A glutamate on a target loop stood out at this site, because a cluster of the antibody's light-chain residues converged on it. The target was PilM, a type IV pilus biogenesis protein from Rosenbergiella, and the binder was an antibody Fv. All structures and outcomes here came from computer prediction, with nothing measured in a lab.

Target sequence: MRSAEYDARYIVDYVDEISELQYKYPELPITEIPSLIKEKEAIRIFHVSSDEKLYLWVNNEDSLYSSLNDALGGSLVLGYYKQGVILNSFGSIVDARPPQGITEGSLVIIFRN

Starting Fv: VH: QVQLVQSGAEVKKPGSSVKVSCKASGGRLRFYQISWVRQAPGQGLEWMGGILQVVDSINYAQKFQGRVTITADESTSTAYMELSSLRSEDTAVYYCARFTPSEKLEVFWGQGTLVTVSS VL: DIVMTQSPDSLAVSLGERATINCKSSQSILDSSNQKIALAWYQQKPGQPPKLLIYWASTRASGVPDRFSGSGSGTDFTLTISSLQAEDVAVYYCQQYYNFVWTFGQGTKVEIK

Predicted structure:
């Protein structure tokens, strides 16, 4: 079993690729960027878009939230999908109407376009 | 409107090479996969390869690996396919296609370029 | 390379009757990041480039009549023309496009009986 730090590093690298493309090509909608990236990793990072926001989500695991929060430095919205909303680690709603298709309990990263 | 215009028909001798161009309008070329598909007379569609510049991705079908080179020049909005060591069985219509596997998938095709290889 | 196998090679159907074309992939073409099957169906008439009918296995492309439908799961896929019209005489191809690599089936010629 890989550590949460390893999984977090992989996820951060994927987030960084999206952010770099968005920065380099401002005319490219953030919601289209995942369709341009080849699927080749064992860790499944899922995506869905709604209201010009990109939602990345992964299956949660112990310590993954804290590892991602540390690595991302609070620069993106991070939370858990629970019962139709996204909550932060304090239980506050960070997104009240996420799109359908996100697996219950998943860890979610949100980009605004 | 999206339009893909290919270079004109060519007649080639065996052992030579051909380079077909595909000029695309309607957006920046680097954001789309440009694929090359050929069709020999009376035969089916055969993918040769494709390029997606924005992520530096080039893929070739195994059958053509080593004989085909696909490139693109964003400054002229033109993609190219070069097929070397031509044989008579390479006689076909060669199409380019603009493609993105987004949620609303679109594909646009060039008009086709007939390449005839005759001894 | 992923092999796409169509059946039958040719099909003769009376006007107004159902035409069914099958396609099988040699391995999974599920894009796990968006949970969709990377499969398209094309119609081609003589002297023309292919025309997209169906993508993501079951989504009808814009302007395509309701009589065309796609279905399937795993590695087995089907194109159905519910009521064959004279203008539907053509060759039909399935195509996989998983991870920016394409493979076409060999084609199915549909004729009026």
């Amino acid at each position: 079993m890989r550590s949460a730090e390893y999984d977090a590093r992989y996820i951060v690298d994927y987030v960084d690729e999206i952010s770099e493309l968005q920065y380099k090509y401002p005319e490219l909608p953030i919601t289209e960027i995942p369709s341009l990236i080849k699927e080749k990793e064992a860790i499944r990072i899922f995506h869905v878009s709604s209201d010009e926001k990109l939602y990345l989500w992964v299956n949660n695991e112990d310590s993954l939230y804290s590892s991602l929060n540390d690595a991302l430095g609070g620069s993106l919205v991070l939370g858990y999908y629970k019962q139709g909303v996204i909550l932060n680690s304090f239980g506050s709603i960070v997104d009240a109407r996420p799109p359908q298709g996100i697996t219950e309990g998943s860890l979610v990263i949100i980009f605004r376009n | 409107q999206v339009q893909l215009v290919q270079s004109g028909a060519e007649v080639k001798k065996p052992g030579s090479s051909v380079k077909v161009s595909c000029k695309a309008s309607g957006g920046r070329l680097r954001f789309y996969q440009i694929s090359w598909v050929r069709q020999a007379p009376g035969q089916g569609l055969e993918w040769m390869g494709g390029i997606l510049q924005v992520v530096d991705s080039i893929n070739y079908a195994q059958k053509f690996q080593g004989r085909v080179t696909i490139t693109a020049d964003e400054s002229t909005s033109t993609a190219y396919m070069e097929l070397s060591s031509l044989r008579s069985e390479d006689t076909a219509v060669y199409y380019c296609a603009r493609f993105t596997p987004s949620e609303k998938l679109e594909v646009f095709w060039g008009q086709g370029t007939l390449v005839t290889v005759s001894s | 390379d992923i092999v796409m196998t169509q059946s039958p090679d040719s099909l003769a159907v009376s006007l107004g009757e159902r035409a069914t074309i099958n396609c099988k992939s040699s391995q999974s073409i599920l894009d796990s990041s968006n949970q969709k099957i990377a499969l398209a169906w094309y119609q081609q008439k003589p002297g023309q480039p292919p025309k997209l009918l169906i993508y993501w296995a079951s989504t009808r492309a814009s302007g395509v009549p309701d009589r065309f439908s796609g279905s399937g799961s795993g590695t087995d896929f089907t194109l159905t023309i519910s009521s064959l019209q004279a203008e539907d005489v053509a060759v039909y191809y399935c195509q996989q496009y998983y991870n920016f690599v394409w493979t076409f089936g060999q084609g199915t010629k549909v004729e009026i009986k």

Numbering runs sequentially along each chain. H: and L: mark the binder's heavy and light chains, and unprefixed residues belong to the target.

The glutamate was Glu39, held by CDR-L1 and CDR-L3. CDR-H1 lay against Tyr25, Glu27 and Leu28, while CDR-H2 reached Leu36 and Lys38. The starting Fv served as the initial running best.

## Mutant 1: H:31 and L:33

In H:Phe31Asn + L:Ser33Tyr, the original phenylalanine had packed against Tyr25, Glu27 and Leu28, and the serine had made backbone hydrogen bonds to Glu39 and His47. Predicted binding was far weaker, with no reliable pose. Losing a hydrophobic anchor or crowding CDR-L1 could each have been responsible.

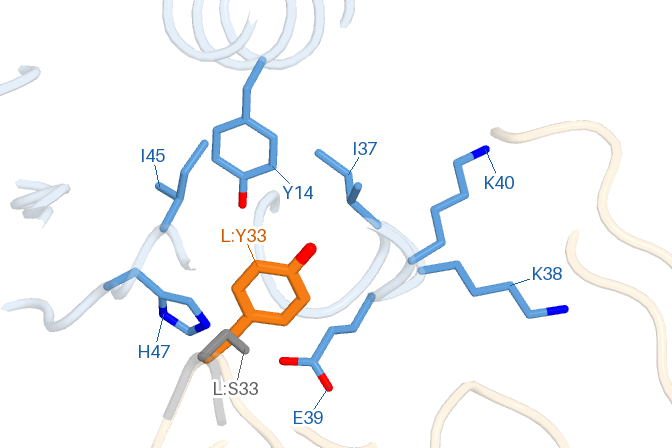
L:Ser33Tyr on the earlier pose near Glu39 and His47, with the old side chain gray, the new one orange and target residues blue. These views use one predicted model apiece and draw its polar contacts as dashes; some don't hold up in repeat predictions, and the text doesn't count them.

## Mutant 2: L:32 and L:98

L:Ser32Phe + L:Tyr98Arg replaced two hydrogen-bond partners of Glu39, the serine also bonding to Arg44. Predicted binding was essentially unchanged, so the pair was dropped. L:Phe32 kept the backbone bond and packed against Glu39 and Arg44, while L:Arg98 formed a salt bridge with Glu39. The new contacts may simply have balanced those lost.

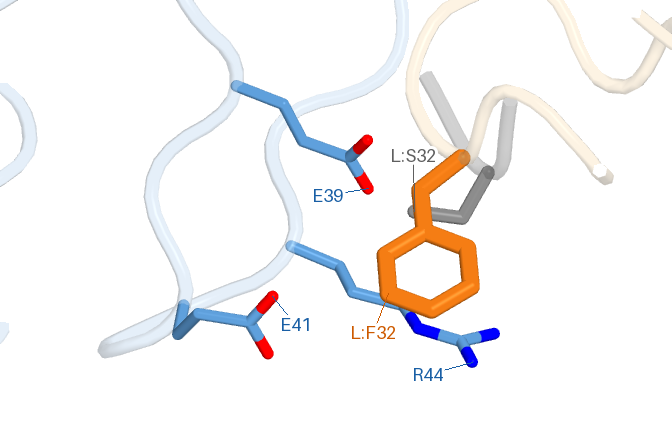
L:Ser32Phe beside Glu39 and Arg44.

## Mutant 3: L:30, L:33 and L:98

L:Leu30Ile + L:Ser33Asn + L:Tyr98Phe altered a leucine that grazed Glu39, the serine bonded to Glu39 and His47, and the tyrosine bonded to Glu39. The combination was predicted to diminish binding. L:Asn33 rested on Ile45 without the backbone bonds, and L:Phe98 still packed but had no hydroxyl to offer. Thinner hydrogen bonding was the likely cost.

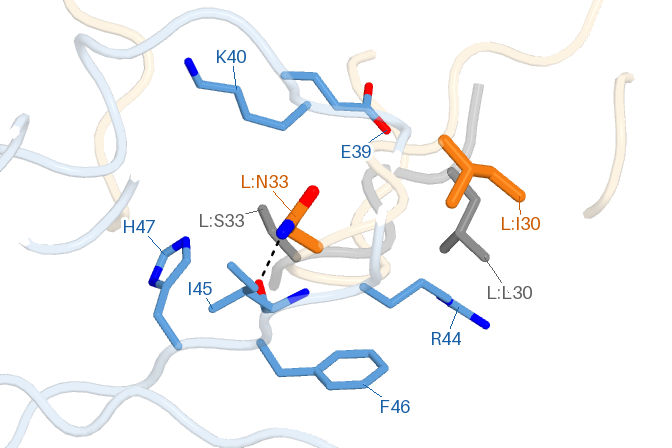
L:Ser33Asn and L:Leu30Ile near Glu39, Ile45 and His47.

## Mutant 4: H:31, L:32 and L:33

H:Phe31Gly + L:Ser32Glu + L:Ser33Asp changed the ring lying on Tyr25 and Leu28 and both serines bonded to Glu39. This mutant was expected to be a much weaker binder and could not be placed with confidence. Glycine offered no side chain for packing, and two added carboxylates probably repelled Glu39.

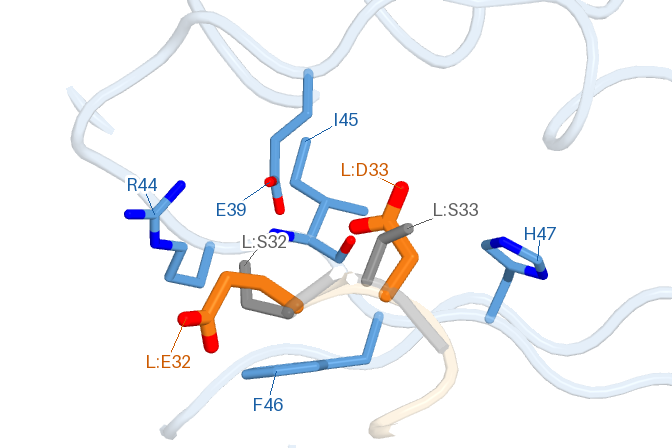
L:Ser33Asp and L:Ser32Glu on the earlier pose, near Glu39, Arg44 and His47.

## Mutant 5: H:31 and L:31

H:Phe31Leu + L:Asp31Arg exchanged the same ring and an aspartate that sat close to the like charge of Glu39. Predicted binding was weaker. L:Arg31 packed against Glu39 and bonded to the backbone of Pro34 and Ile37, but H:Leu31 reached only Tyr25 and Leu28, losing Glu27. The reduced packing may have outweighed the relief of repulsion.

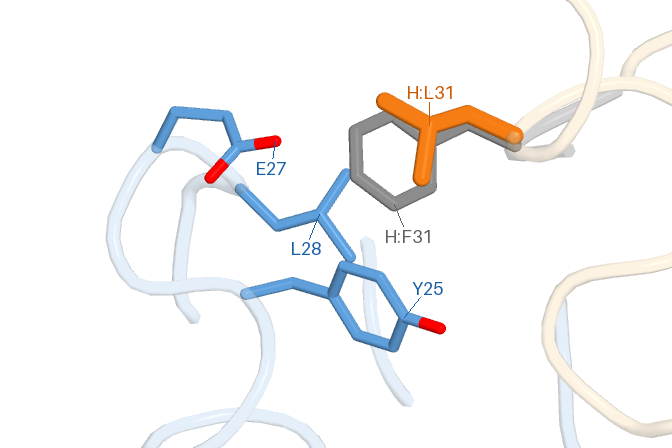
H:Phe31Leu against Tyr25, Glu27 and Leu28.

## Mutant 6: L:98 and L:99

L:Tyr98Val + L:Asn99Thr lay in CDR-L3, where the tyrosine had bonded to Glu39 and the asparagine had bonded to its backbone while touching Lys38. The changes were predicted to diminish binding sharply. No dependable pose emerged, perhaps because short, branched side chains could not reach those partners.

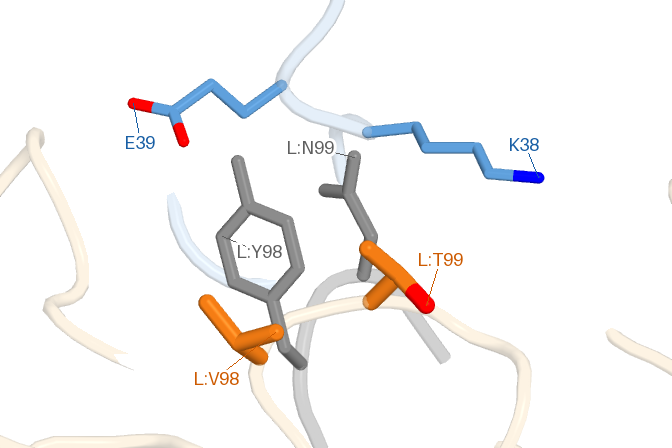
L:Asn99Thr and L:Tyr98Val on the earlier pose, beside Lys38 and Glu39.

## Mutant 7: H:59, L:99 and L:100

H:Asn59Ile + L:Asn99Leu + L:Phe100Ser replaced three neighbors of Lys38. The asparagines had bonded to Lys38 and the Glu39 backbone, respectively, and the phenylalanine had also covered Leu36. Predicted binding was much weaker, and the placement was uncertain. Putting hydrocarbon at polar contacts and a small polar group at a packing contact plausibly mismatched both.

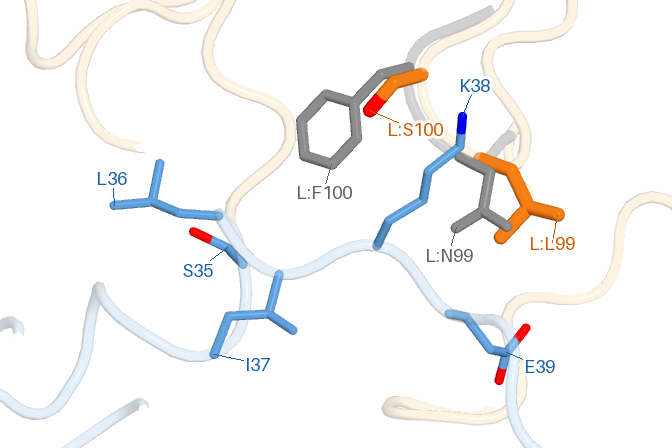
L:Phe100Ser and L:Asn99Leu on the earlier pose, near Leu36, Lys38 and Glu39.

## Mutant 8: H:57, L:32 and L:33

H:Ser57Thr + L:Ser32Phe + L:Ser33Arg changed a CDR-H2 serine with no steady contact and the CDR-L1 serines that held Glu39, Arg44 and His47. The trio was predicted to boost binding and became the running best.

L:Phe32 packed against Arg44 and Phe46. L:Arg33 kept the backbone bond to His47 and added bonds to Tyr14 and the backbone of Pro34 and Ile37. H:Thr57 brushed Lys38, and H:Val55 now met Leu21. The broader interface probably helped, though no single change could be credited.

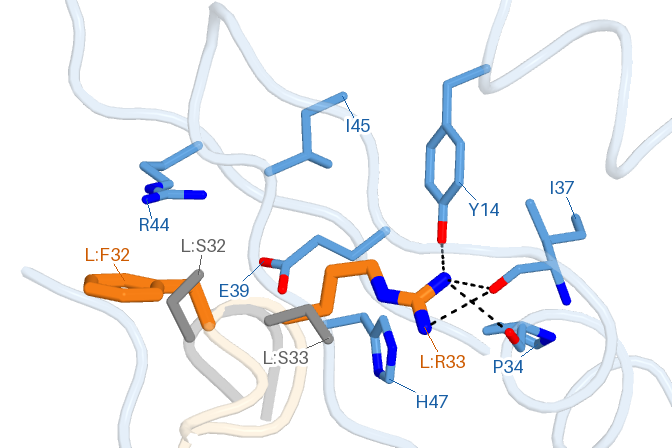
L:Ser33Arg and L:Ser32Phe among Tyr14, Glu39, Arg44 and His47.

## Mutant 9: L:32, L:33 and L:34

L:Phe32Ser + L:Arg33Ser + L:Asn34Thr restored both serines, in place of residues reaching Phe46 and Tyr14, and changed an asparagine that skimmed His47. A weaker binder was expected. The original hydrogen bonds returned and L:Thr34 packed against His47, but these apparently did not replace the lost contacts. This suggested that CDR-L1 had contributed to the previous gain.

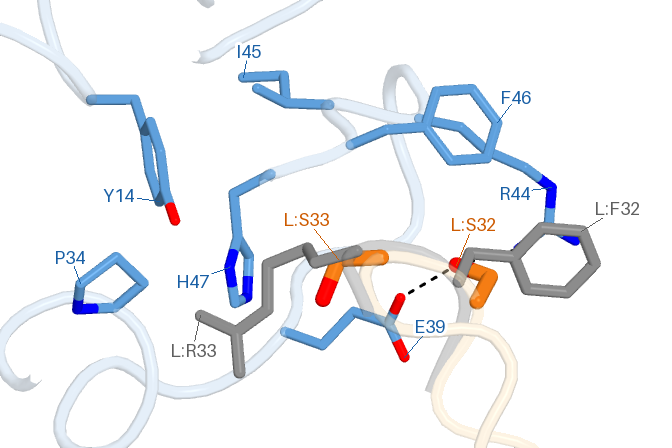
L:Arg33Ser and L:Phe32Ser near Tyr14, Glu39, Arg44 and His47.

## Mutant 10: H:52, H:54 and L:32

In H:Leu52Phe + H:Val54Trp + L:Phe32Met, both heavy-chain residues had rested on Leu36, the valine also on Tyr25, and the phenylalanine on Arg44 and Phe46. Predicted binding was far weaker, without a convincing pose. Two larger aromatics may have overfilled the space beside Leu36, although the methionine could also have mattered.

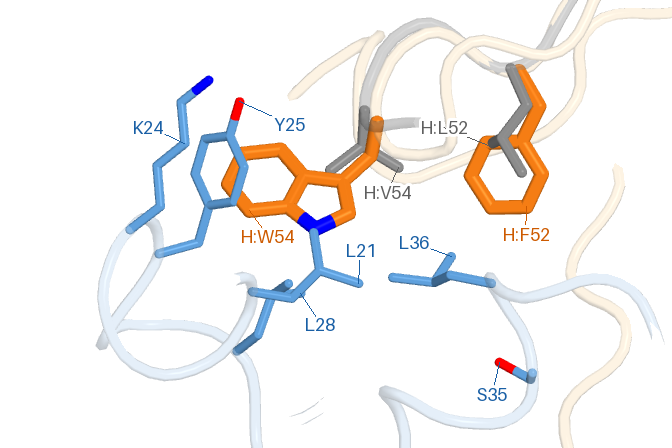
H:Val54Trp and H:Leu52Phe on the earlier pose, near Tyr25 and Leu36.

## Mutant 11: H:59, L:31 and L:100

H:Asn59Lys + L:Asp31Gly + L:Phe100Arg changed the asparagine bonded to Lys38, the aspartate near Glu39, and the ring on Leu36 and Lys38. These were predicted to diminish binding greatly. The Fv took a different pose, in which H:Lys59 had no steady partner, L:Gly31 grazed Glu27 and L:Arg100 grazed Leu28. Two new positive charges beside Lys38 may have disfavored the original arrangement.

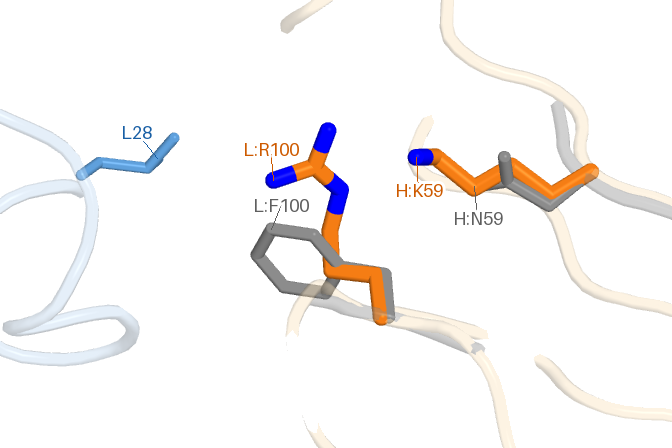
L:Phe100Arg and H:Asn59Lys with target Leu28, the old binder laid onto the new pose.

## Mutant 12: H:28 and L:33

H:Arg28Lys + L:Arg33Phe replaced one arginine salt-bridged to Glu27 and another bonded to Tyr14, Pro34, Ile37 and His47. The mutant was expected to be a far weaker binder, and its pose was unresolved. Since lysine kept the charge, suspicion fell on a rigid ring at L:33, echoing the tyrosine in mutant 1, though neither was tested alone.

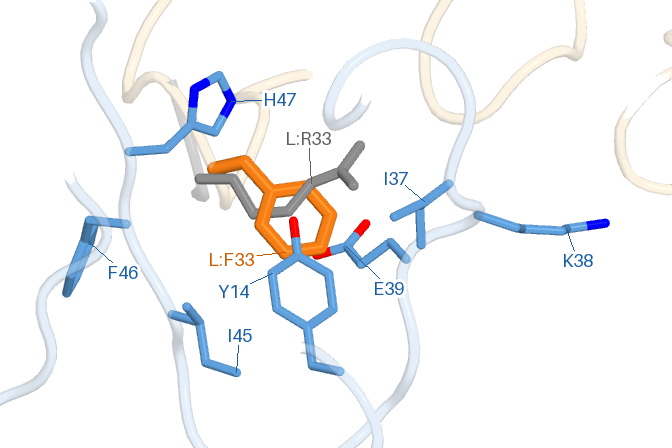
L:Arg33Phe near Tyr14, Glu39 and His47.

## Mutant 13: H:31, H:101 and L:99

H:Phe31Tyr + H:Pro101Leu + L:Asn99Leu altered the ring on Tyr25, Glu27 and Leu28, a CDR-H3 proline lightly touching Ser35, and the asparagine bonded to the Glu39 backbone. Predicted binding was much weaker, with no trustworthy placement. Leucine could not make that side-chain bond, but the added hydroxyl or a reshaped CDR-H3 might also have been responsible.

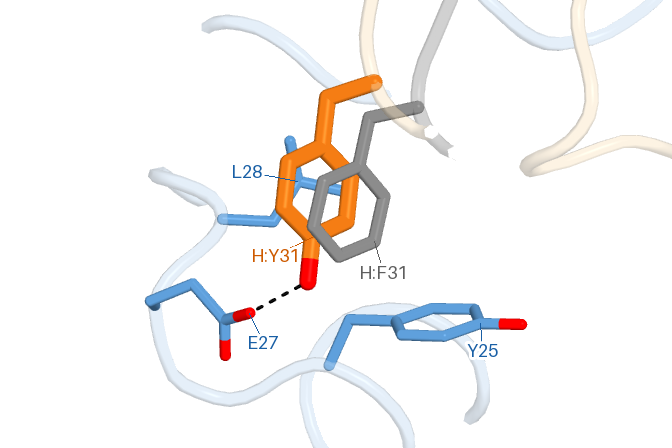
H:Phe31Tyr beside Tyr25, Glu27 and Leu28.

## Mutant 14: H:30 and L:31

H:Arg30Ile + L:Asp31Tyr exchanged an arginine lying on Tyr25 and the aspartate facing Glu39. Predicted binding was stronger, making this the running best. H:Ile30 kept the Tyr25 packing, L:Tyr31 packed against Glu39, and L:Arg33 gained a backbone bond to Glu39. The H:Asn59 bond to Lys38 and the packing of L:Tyr98 on Glu39 were lost. Removing repulsion while preserving the surrounding anchors was a plausible explanation.

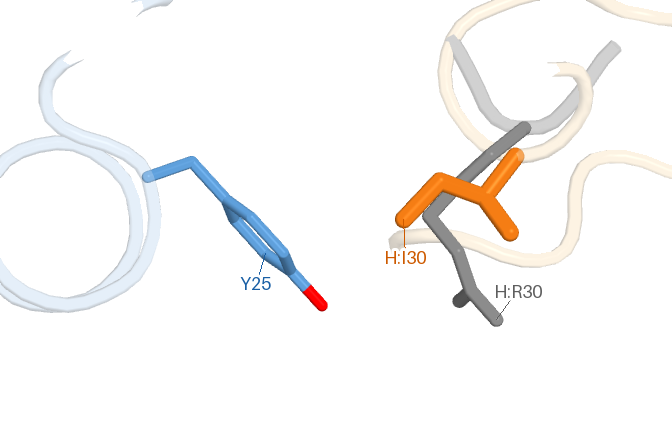
H:Arg30Ile against Tyr25.

## Mutant 15: L:31 and L:33

L:Tyr31Asn + L:Arg33Gly replaced the tyrosine on Glu39 and an arginine that now salt-bridged Glu39 and bonded to the backbone of Pro34, Ile37 and Lys38. The pair was predicted to boost binding and was carried forward.

L:Asn31 only brushed Glu39, while L:Gly33 kept just the backbone bonds to Glu39 and His47. H:Asn59 regained Lys38, and H:Val54 and L:Phe100 lost contact with Leu36 and Ile37, respectively. The contacts did not explain the gain, although glycine may have let the loop settle with less strain.

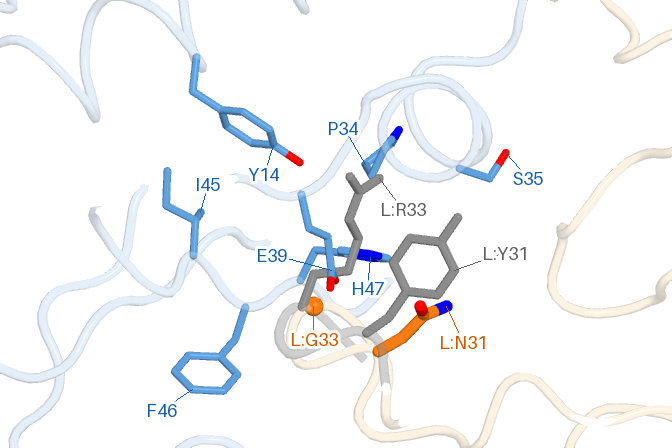
L:Arg33Gly and L:Tyr31Asn near Pro34, Glu39 and His47.

## The resulting design

Mutant 15 was the overall best, with a confidently modelled interface and far stronger predicted binding than the start. Its net changes were H:Arg30Ile + H:Ser57Thr + L:Asp31Asn + L:Ser32Phe + L:Ser33Gly.

Final Fv: VH: QVQLVQSGAEVKKPGSSVKVSCKASGGRLIFYQISWVRQAPGQGLEWMGGILQVVDTINYAQKFQGRVTITADESTSTAYMELSSLRSEDTAVYYCARFTPSEKLEVFWGQGTLVTVSS VL: DIVMTQSPDSLAVSLGERATINCKSSQSILNFGNQKIALAWYQQKPGQPPKLLIYWASTRASGVPDRFSGSGSGTDFTLTISSLQAEDVAVYYCQQYYNFVWTFGQGTKVEIK

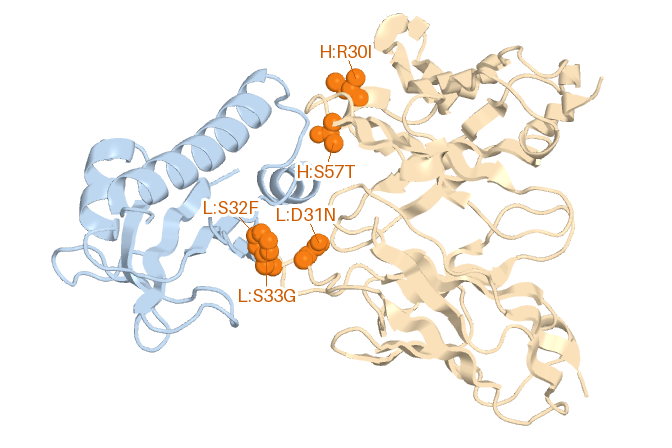
The final complex, with the target pale blue, the binder pale orange and side chains that differ from the start as orange spheres.

## What the target wanted

Around Glu39, the predictions favored hydrogen bonds from L:Tyr98, L:Asn99 and the backbone of L:32 and L:33, with a neutral residue at L:31. They favored phenylalanine at L:32 against Arg44, and at L:33 a glycine or flexible arginine that preserved backbone pairing with His47.

On the Tyr25 side, the preferred set was H:Phe31, a hydrophobic H:Ile30, and H:Arg28 for the Glu27 salt bridge. Around Leu36 and Lys38, it was moderately sized aliphatics at H:52 and H:54, aromatic packing from L:Phe100, and neutral polar residues at H:57 and H:59.

The predictions disfavored acids near Glu39, positive charges near Lys38, rings at L:33, extra bulk beside Leu36, and replacement of H:Phe31 or L:Asn99. Because every mutant combined changes, these preferences remained inferences from recurring patterns.